The target was an ankyrin repeat domain-containing protein from Flavobacteriaceae, or possibly one domain of it: MTNVNPFCVSIAKGDIETVKKLIELGTNINEKSNGMTPAMYAAKFNRCDILKLLIANGAKLKVKSTKGMTAMKYAKLHKAVDAEKVLAEALAKKKK

The starting design was a helical minibinder of 81 residues: DEESEISEKEKEELIEILIKLYYRYAKEGKSASEFLDEFIRIARRRGASKKVILEIYNEVVKRGMSKEEEEEFLKLINRDD

Predicted starting complex, target first:
Amino acid sequence: MTNVNPFCVSIAKGDIETVKKLIELGTNINEKSNGMTPAMYAAKFNRCDILKLLIANGAKLKVKSTKGMTAMKYAKLHKAVDAEKVLAEALAKKKK
Amino acid sequence: DEESEISEKEKEELIEILIKLYYRYAKEGKSASEFLDEFIRIARRRGASKKVILEIYNEVVKRGMSKEEEEEFLKLINRDD
């Protein structure tokens, strides 16, 4: 069986209610699945509400996938405009 | 110590019960969120910690996910390559 992470599956599907519950249970919000973090999946699939939730819970936005890409790069590559905006705001906030 | 965690035998019993619940909810067309709510309720009543509940959830979904569902997810995440 391939190493499928159910948390990332829920993110890709946009199932925010399941994502919320898994976070409350203490899931590792930065654990990669198939080389990508949860935030990268949210960015790739333009799941802006889930992306905001991950950010609020400490998602690391500057890490790179096994392909050397950040969550912002995935958002831009997939023309995920809402996710791009969310990421831009979050990254600007970390500057101070 | 022991008040915070169920045994490995109890974990496996929960996994078996919850796999049956997983298939039942899938058959009835209920959402993943509805499944997880009932899952948490059952596991907590049996004394499982949040960490163990998450472990069991991951195992139940992995065992219960059809090969077709798994393949579709993998194709989806690999499309941009």

The site ran from the target's exposed Leu22 and Leu25, flanked by Lys21, across Val4, Pro6 and Val9, to Tyr41, Lys44, Phe45 and His78. The binder's second and third helices covered the leucine end, while its fourth helix and tail reached toward the other. All structures and binding effects here came from computation, not experiment. Each mutant carried several swaps in the binder and was compared with the parent, the best design up to that point.

The first mutant changed leucine 54 to valine, phenylalanine 73 to tyrosine, leucine 74 to methionine and aspartate 81 to alanine. It scored level with the parent, which was kept. Val54 still met the target's Leu25 and Thr27, Tyr73 lost target Cys8, and Met74 shifted from target Val4 to Thr2. Ala81 traded a salt bridge with target Lys67 for contact with His78, suggesting that the bridge was dispensable.

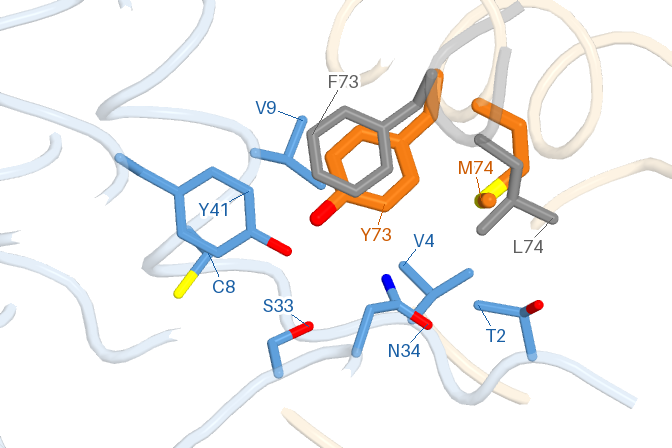
Phenylalanine 73 to tyrosine and leucine 74 to methionine near target Thr2, Val4 and Val9, with old side chains gray, new ones orange and target residues blue. In every panel, a dashed line is a polar contact in that particular model; the text goes by what most predictions agree on, which may be fewer bonds.

Leucine 36 to valine, leucine 54 to valine and phenylalanine 73 to threonine together left predicted binding about the same. These smaller side chains gave up the target's Leu22, Thr27 and Cys8, respectively, while binder Leu76 picked up target Ala12. Some trimming was apparently tolerated, but the parent stayed.

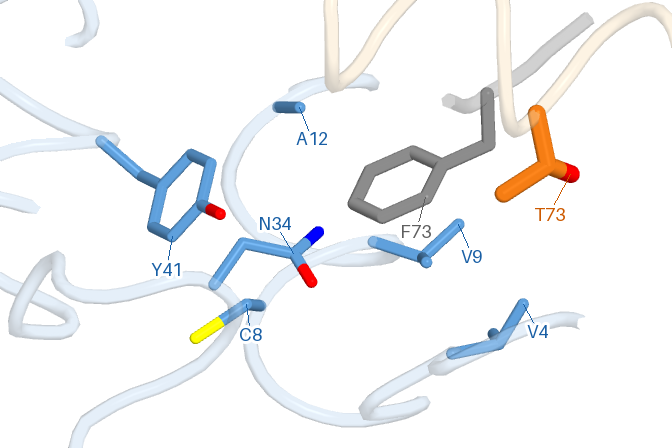
Phenylalanine 73 to threonine, with target Val4, Cys8 and Val9.

A mutant with lysine 50 to tyrosine, leucine 54 to histidine and glutamate 70 to isoleucine scored below the parent. Binder positions 50 and 70 lost their hydrogen bonds to the target backbone at Glu24 and Thr2. His54 formed one with target Thr27 but left Leu25, perhaps a poor exchange for greasy packing.

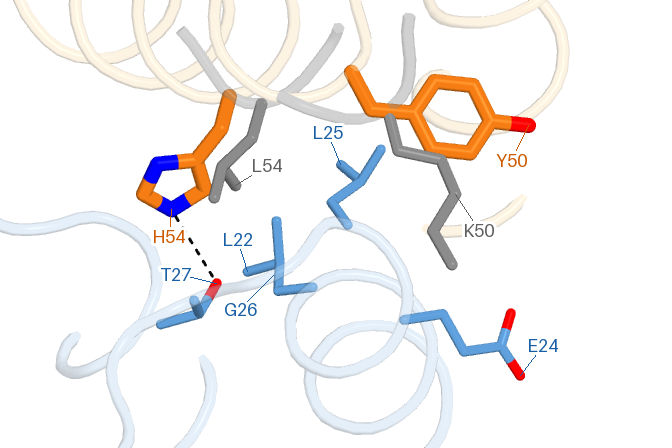
Leucine 54 to histidine and lysine 50 to tyrosine, with target Glu24, Leu25 and Thr27.

Changing alanine 32 to histidine, isoleucine 53 to tyrosine and aspartate 80 to serine made no appreciable difference to the score. His32 settled against target Thr18, Tyr53 kept the contact with target Leu25, and Ser80 only grazed target His78. The gain and loss may have cancelled, and none of the swaps was kept.

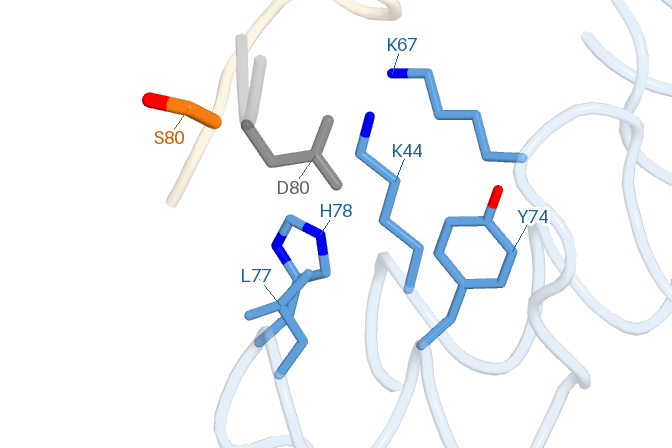
Aspartate 80 to serine, with target Lys44, Leu77 and His78.

Glutamate 28 to glutamine, alanine 32 to glutamine, leucine 36 to alanine and leucine 76 to phenylalanine were jointly predicted to improve binding, and this mutant became the parent. Phe76 lay against the target's Phe45, as the leucine had, and an aromatic ring may have suited that neighbor better. Ala36 kept target Lys21 but lost Leu22, and neither glutamine made firm contact. No single swap could be credited.

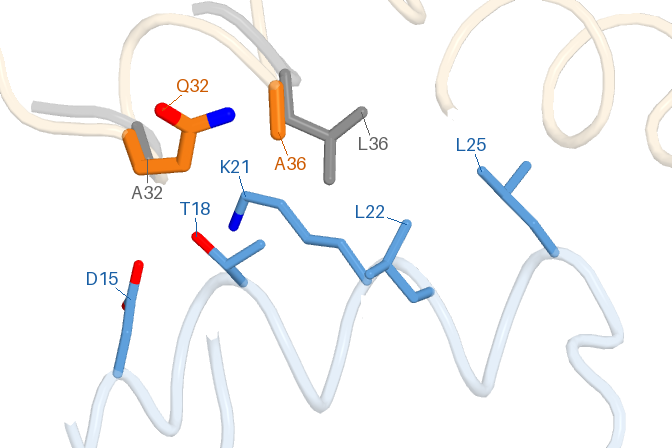
Leucine 36 to alanine and alanine 32 to glutamine, with target Thr18, Lys21 and Leu22.

With phenylalanine 73 to threonine and aspartate 81 to asparagine, the mutant scored above its parent and replaced it. Thr73 held only target Val9, while binder Phe76 spread onto target Ala12 and Lys13, possibly using room the old ring had vacated. Asn81 hydrogen-bonded to target Lys44, and binder Arg79 came to rest on target Phe45. Thr73 had earlier appeared in a neutral mutant, so any benefit may have depended on its companions.

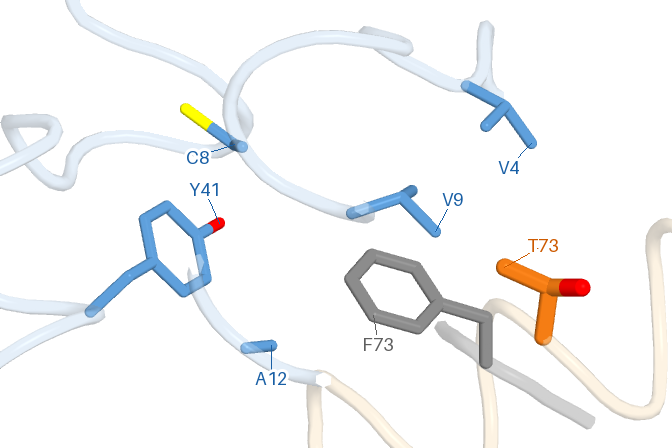
Phenylalanine 73 to threonine, with target Val4, Val9 and Ala12.

The combination of leucine 54 to isoleucine, asparagine 58 to tryptophan, lysine 62 to leucine and isoleucine 77 to tyrosine scored far below the parent. No reliable bound arrangement emerged, so there were no new contacts to read. Asn58 had sat near the target's Pro6 and Ile77 against its Tyr41, and large rings there may have been hard to accommodate.

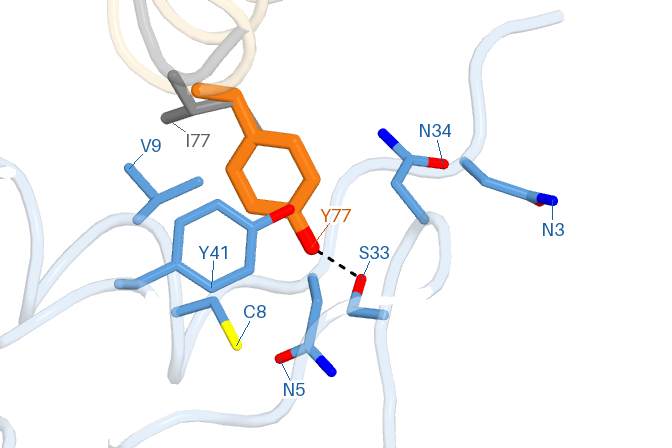
Isoleucine 77 to tyrosine, with target Val9, Asn34 and Tyr41.

Isoleucine 40 to lysine, leucine 54 to proline, asparagine 78 to glutamate and asparagine 81 to isoleucine were predicted to impair binding as a set. Lys40 lost contact with the like-charged target Lys21. Pro54 slipped off target Leu25 toward Gly26, and proline also tends to disrupt a helix. Ile81 gave up the hydrogen bond to target Lys44, adding another plausible cost.

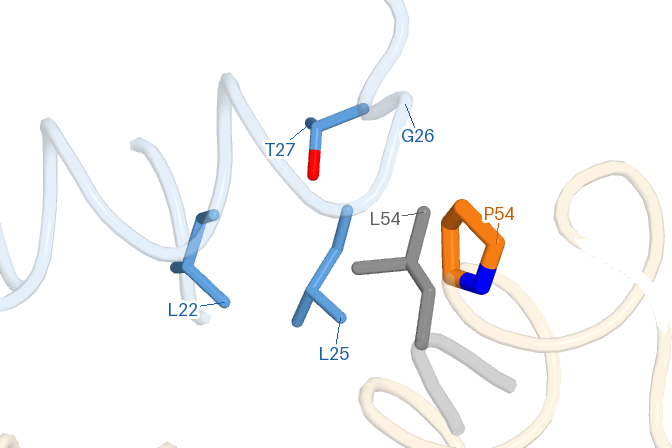
Leucine 54 to proline, with target Leu25, Gly26 and Thr27.

Serine 7 to threonine, paired with arginine 79 to glycine, also scored below the parent. Binder position 7 had no lasting contact either way. Arg79 had laid its long side chain on target Phe45 and made a backbone hydrogen bond to target Lys44. Flexible glycine kept neither, which was the likelier explanation.

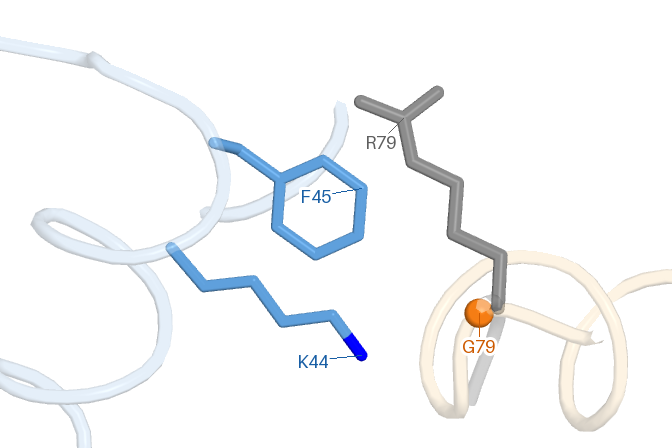
Arginine 79 to glycine, with target Lys44 and Phe45.

Swapping isoleucine 53 to valine and methionine 65 to aspartate was predicted to impair binding. Val53 still touched the target's Leu25, but Asp65 lost the methionine's contact with target Val4. A short, charged side chain may have been unwelcome beside that hydrophobic patch, though the two swaps were not separated.

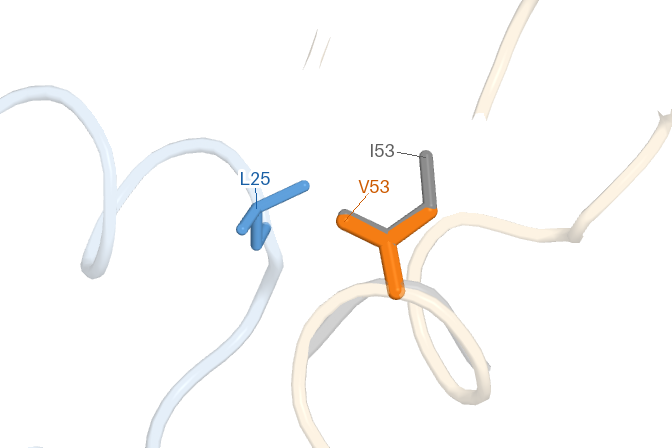
Isoleucine 53 to valine, with target Leu25.

The mutant carrying isoleucine 40 to glutamate and isoleucine 77 to tyrosine scored below the parent. Glu40 gained a salt bridge with target Lys21, and Tyr77 hydrogen-bonded to the target backbone at Asn5 and Val9. But position 40 left target Leu25, and binder Asp37 and Arg79 stopped packing against target Lys21 and Phe45, respectively. The new polar bonds apparently did not repay the lost packing.

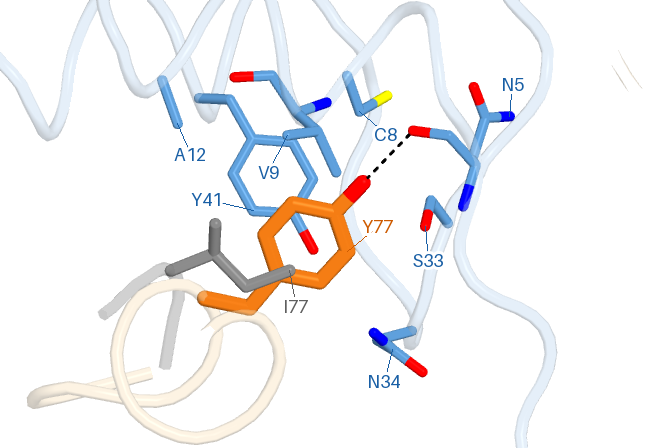
Isoleucine 77 to tyrosine, with target Asn5, Cys8, Val9 and Tyr41.

Tyrosine 23 to arginine, isoleucine 53 to threonine, glutamate 71 to arginine and leucine 74 to histidine gave a mutant that scored above the parent and took its place. The contacts did not explain why. Thr53 stayed on target Leu25, neither arginine engaged the target, and binder positions 74 and 65 both lost target Val4. Losing that contact alone was therefore unlikely to explain the earlier Asp65 result.

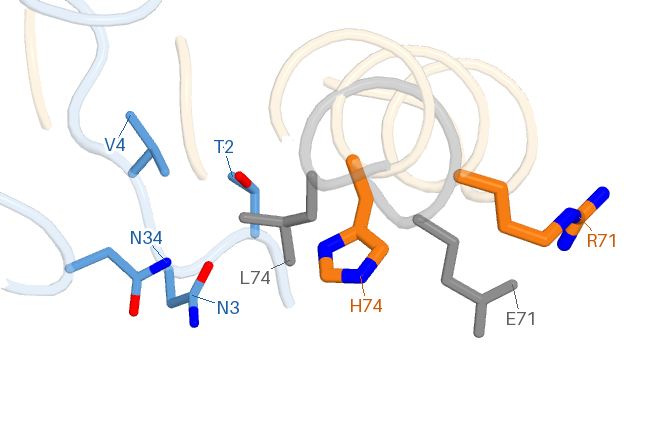
Leucine 74 to histidine and glutamate 71 to arginine, with target Thr2, Val4 and Asn34.

Glutamate 70 to lysine with asparagine 78 to phenylalanine scored about even with the parent, which remained. Phe78 rested against the target's Val4 and Asn34, where asparagine had been only loosely engaged, while Lys70 lost the contact with target Met1. The added packing brought no net gain here.

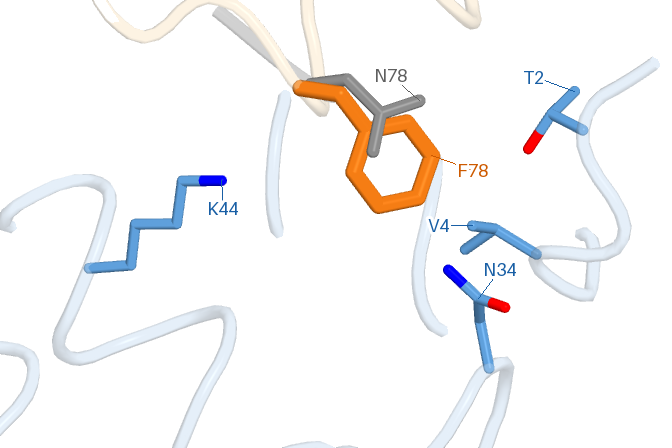
Asparagine 78 to phenylalanine, with target Val4, Asn34 and Lys44.

Lysine 51 to glutamate, leucine 54 to phenylalanine, glutamate 70 to valine and arginine 79 to lysine were together predicted to impair binding. Phe54 extended its reach to the target's Phe7 and Leu22, and binder Asn58 gained a hydrogen bond to the Phe7 backbone. Lys79, however, lost target Phe45 despite keeping the positive charge. Arginine's flat guanidinium group may have suited that ring better.

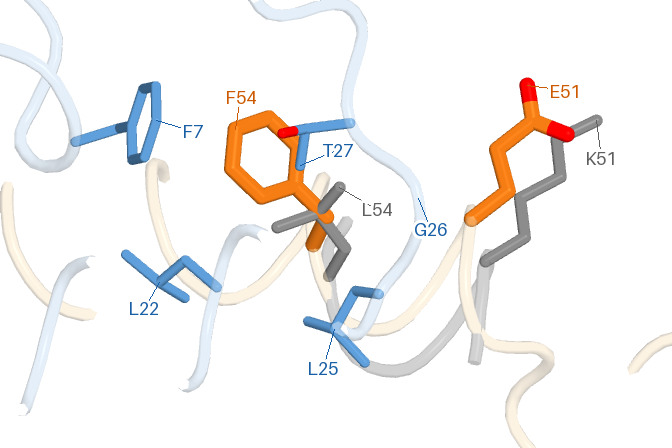
Leucine 54 to phenylalanine and lysine 51 to glutamate, with target Phe7, Leu22 and Leu25.

Lysine 62 to methionine and glutamate 70 to lysine left the score essentially unchanged, and neither was carried forward. Met62 brought a nonpolar side chain onto target Pro6, while Lys70 merely brushed target Met1. These may have been offsetting changes, or simply unimportant ones.

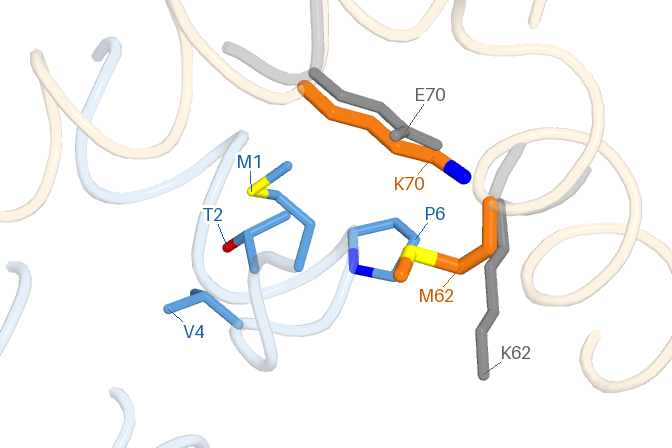
Lysine 62 to methionine and glutamate 70 to lysine, with target Met1, Val4 and Pro6.

A mutant combining lysine 20 to proline, alanine 26 to valine and asparagine 78 to phenylalanine scored alongside the parent and was not kept. Phe78 again met target Val4 and Asn34. The other swaps lay in the binder's first helix, off the interface, where a destabilizing proline could have masked a benefit.

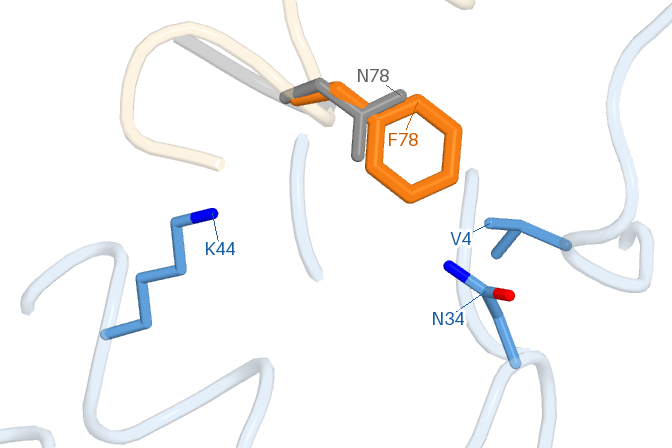
Asparagine 78 to phenylalanine, with target Val4, Asn34 and Lys44.

Glutamate 16 to glutamine, phenylalanine 39 to valine and asparagine 78 to phenylalanine were predicted to improve binding, and all were kept. Phe78 made the same contacts as before, and neither Gln16 nor Val39 steadily touched the target. Binder Ser33 gained a backbone hydrogen bond to target Lys21 as binder Ile40 withdrew from it. Since Phe78 had appeared in two neutral mutants, its companions may have helped indirectly, by adjusting the helices.

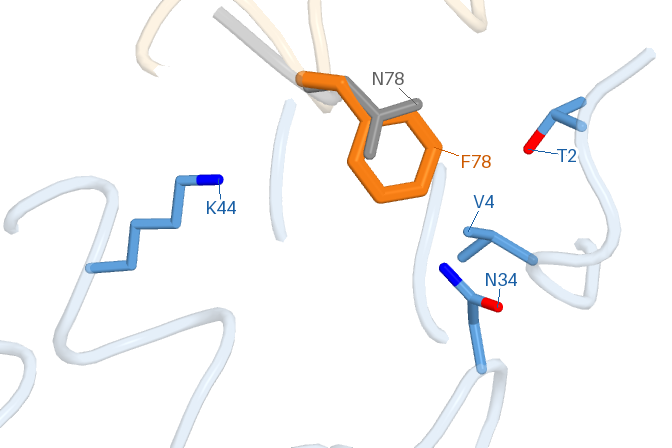
Asparagine 78 to phenylalanine, with target Thr2, Val4 and Asn34.

That mutant was the best overall, scoring far above the starting design with a confidently predicted interface: DEESEISEKEKEELIQILIKLYRRYAKQGKSQSEFADEVIRIARRRGASKKVTLEIYNEVVKRGMSKEEERETHKFIFRDN

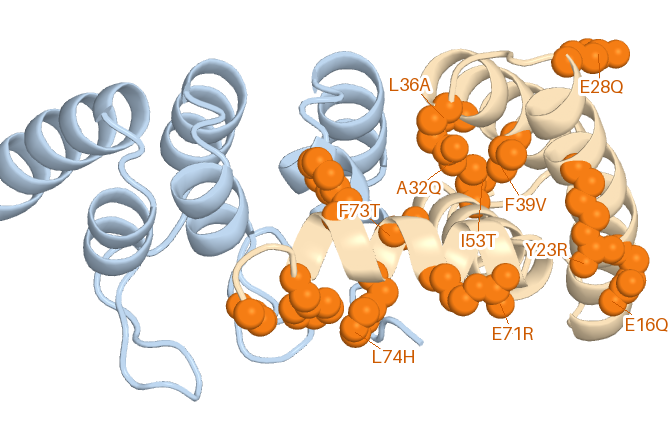
The final complex, with the target pale blue, the binder pale orange and side chains that differ from the start as orange spheres.

What the predictions favored was nonpolar cover for the target's Leu25, Leu22 and Pro6. Binder Ile40 and Leu54 covered Leu25, with threonine sufficing at 53, while Tyr57 took Leu22 and Val61 took Pro6. Target Lys21 was served by a hydrogen bond from binder Ser33 and a salt bridge from Asp37. At the other end, the favored binder had a small Thr73 on target Val9, an aliphatic Ile77 on Val4 and Val9, an aromatic Phe78 on Val4 and Asn34, and both Phe76 and Arg79 on Phe45.

The predictions argued against charge at binder positions 40 and 65, histidine, proline or phenylalanine at 54, tyrosine at 77, and replacing Arg79, although each was tested only alongside other swaps. Extra contacts did not guarantee a better score, and preserving the packing on target Leu25 and Phe45 looked like the safer guide.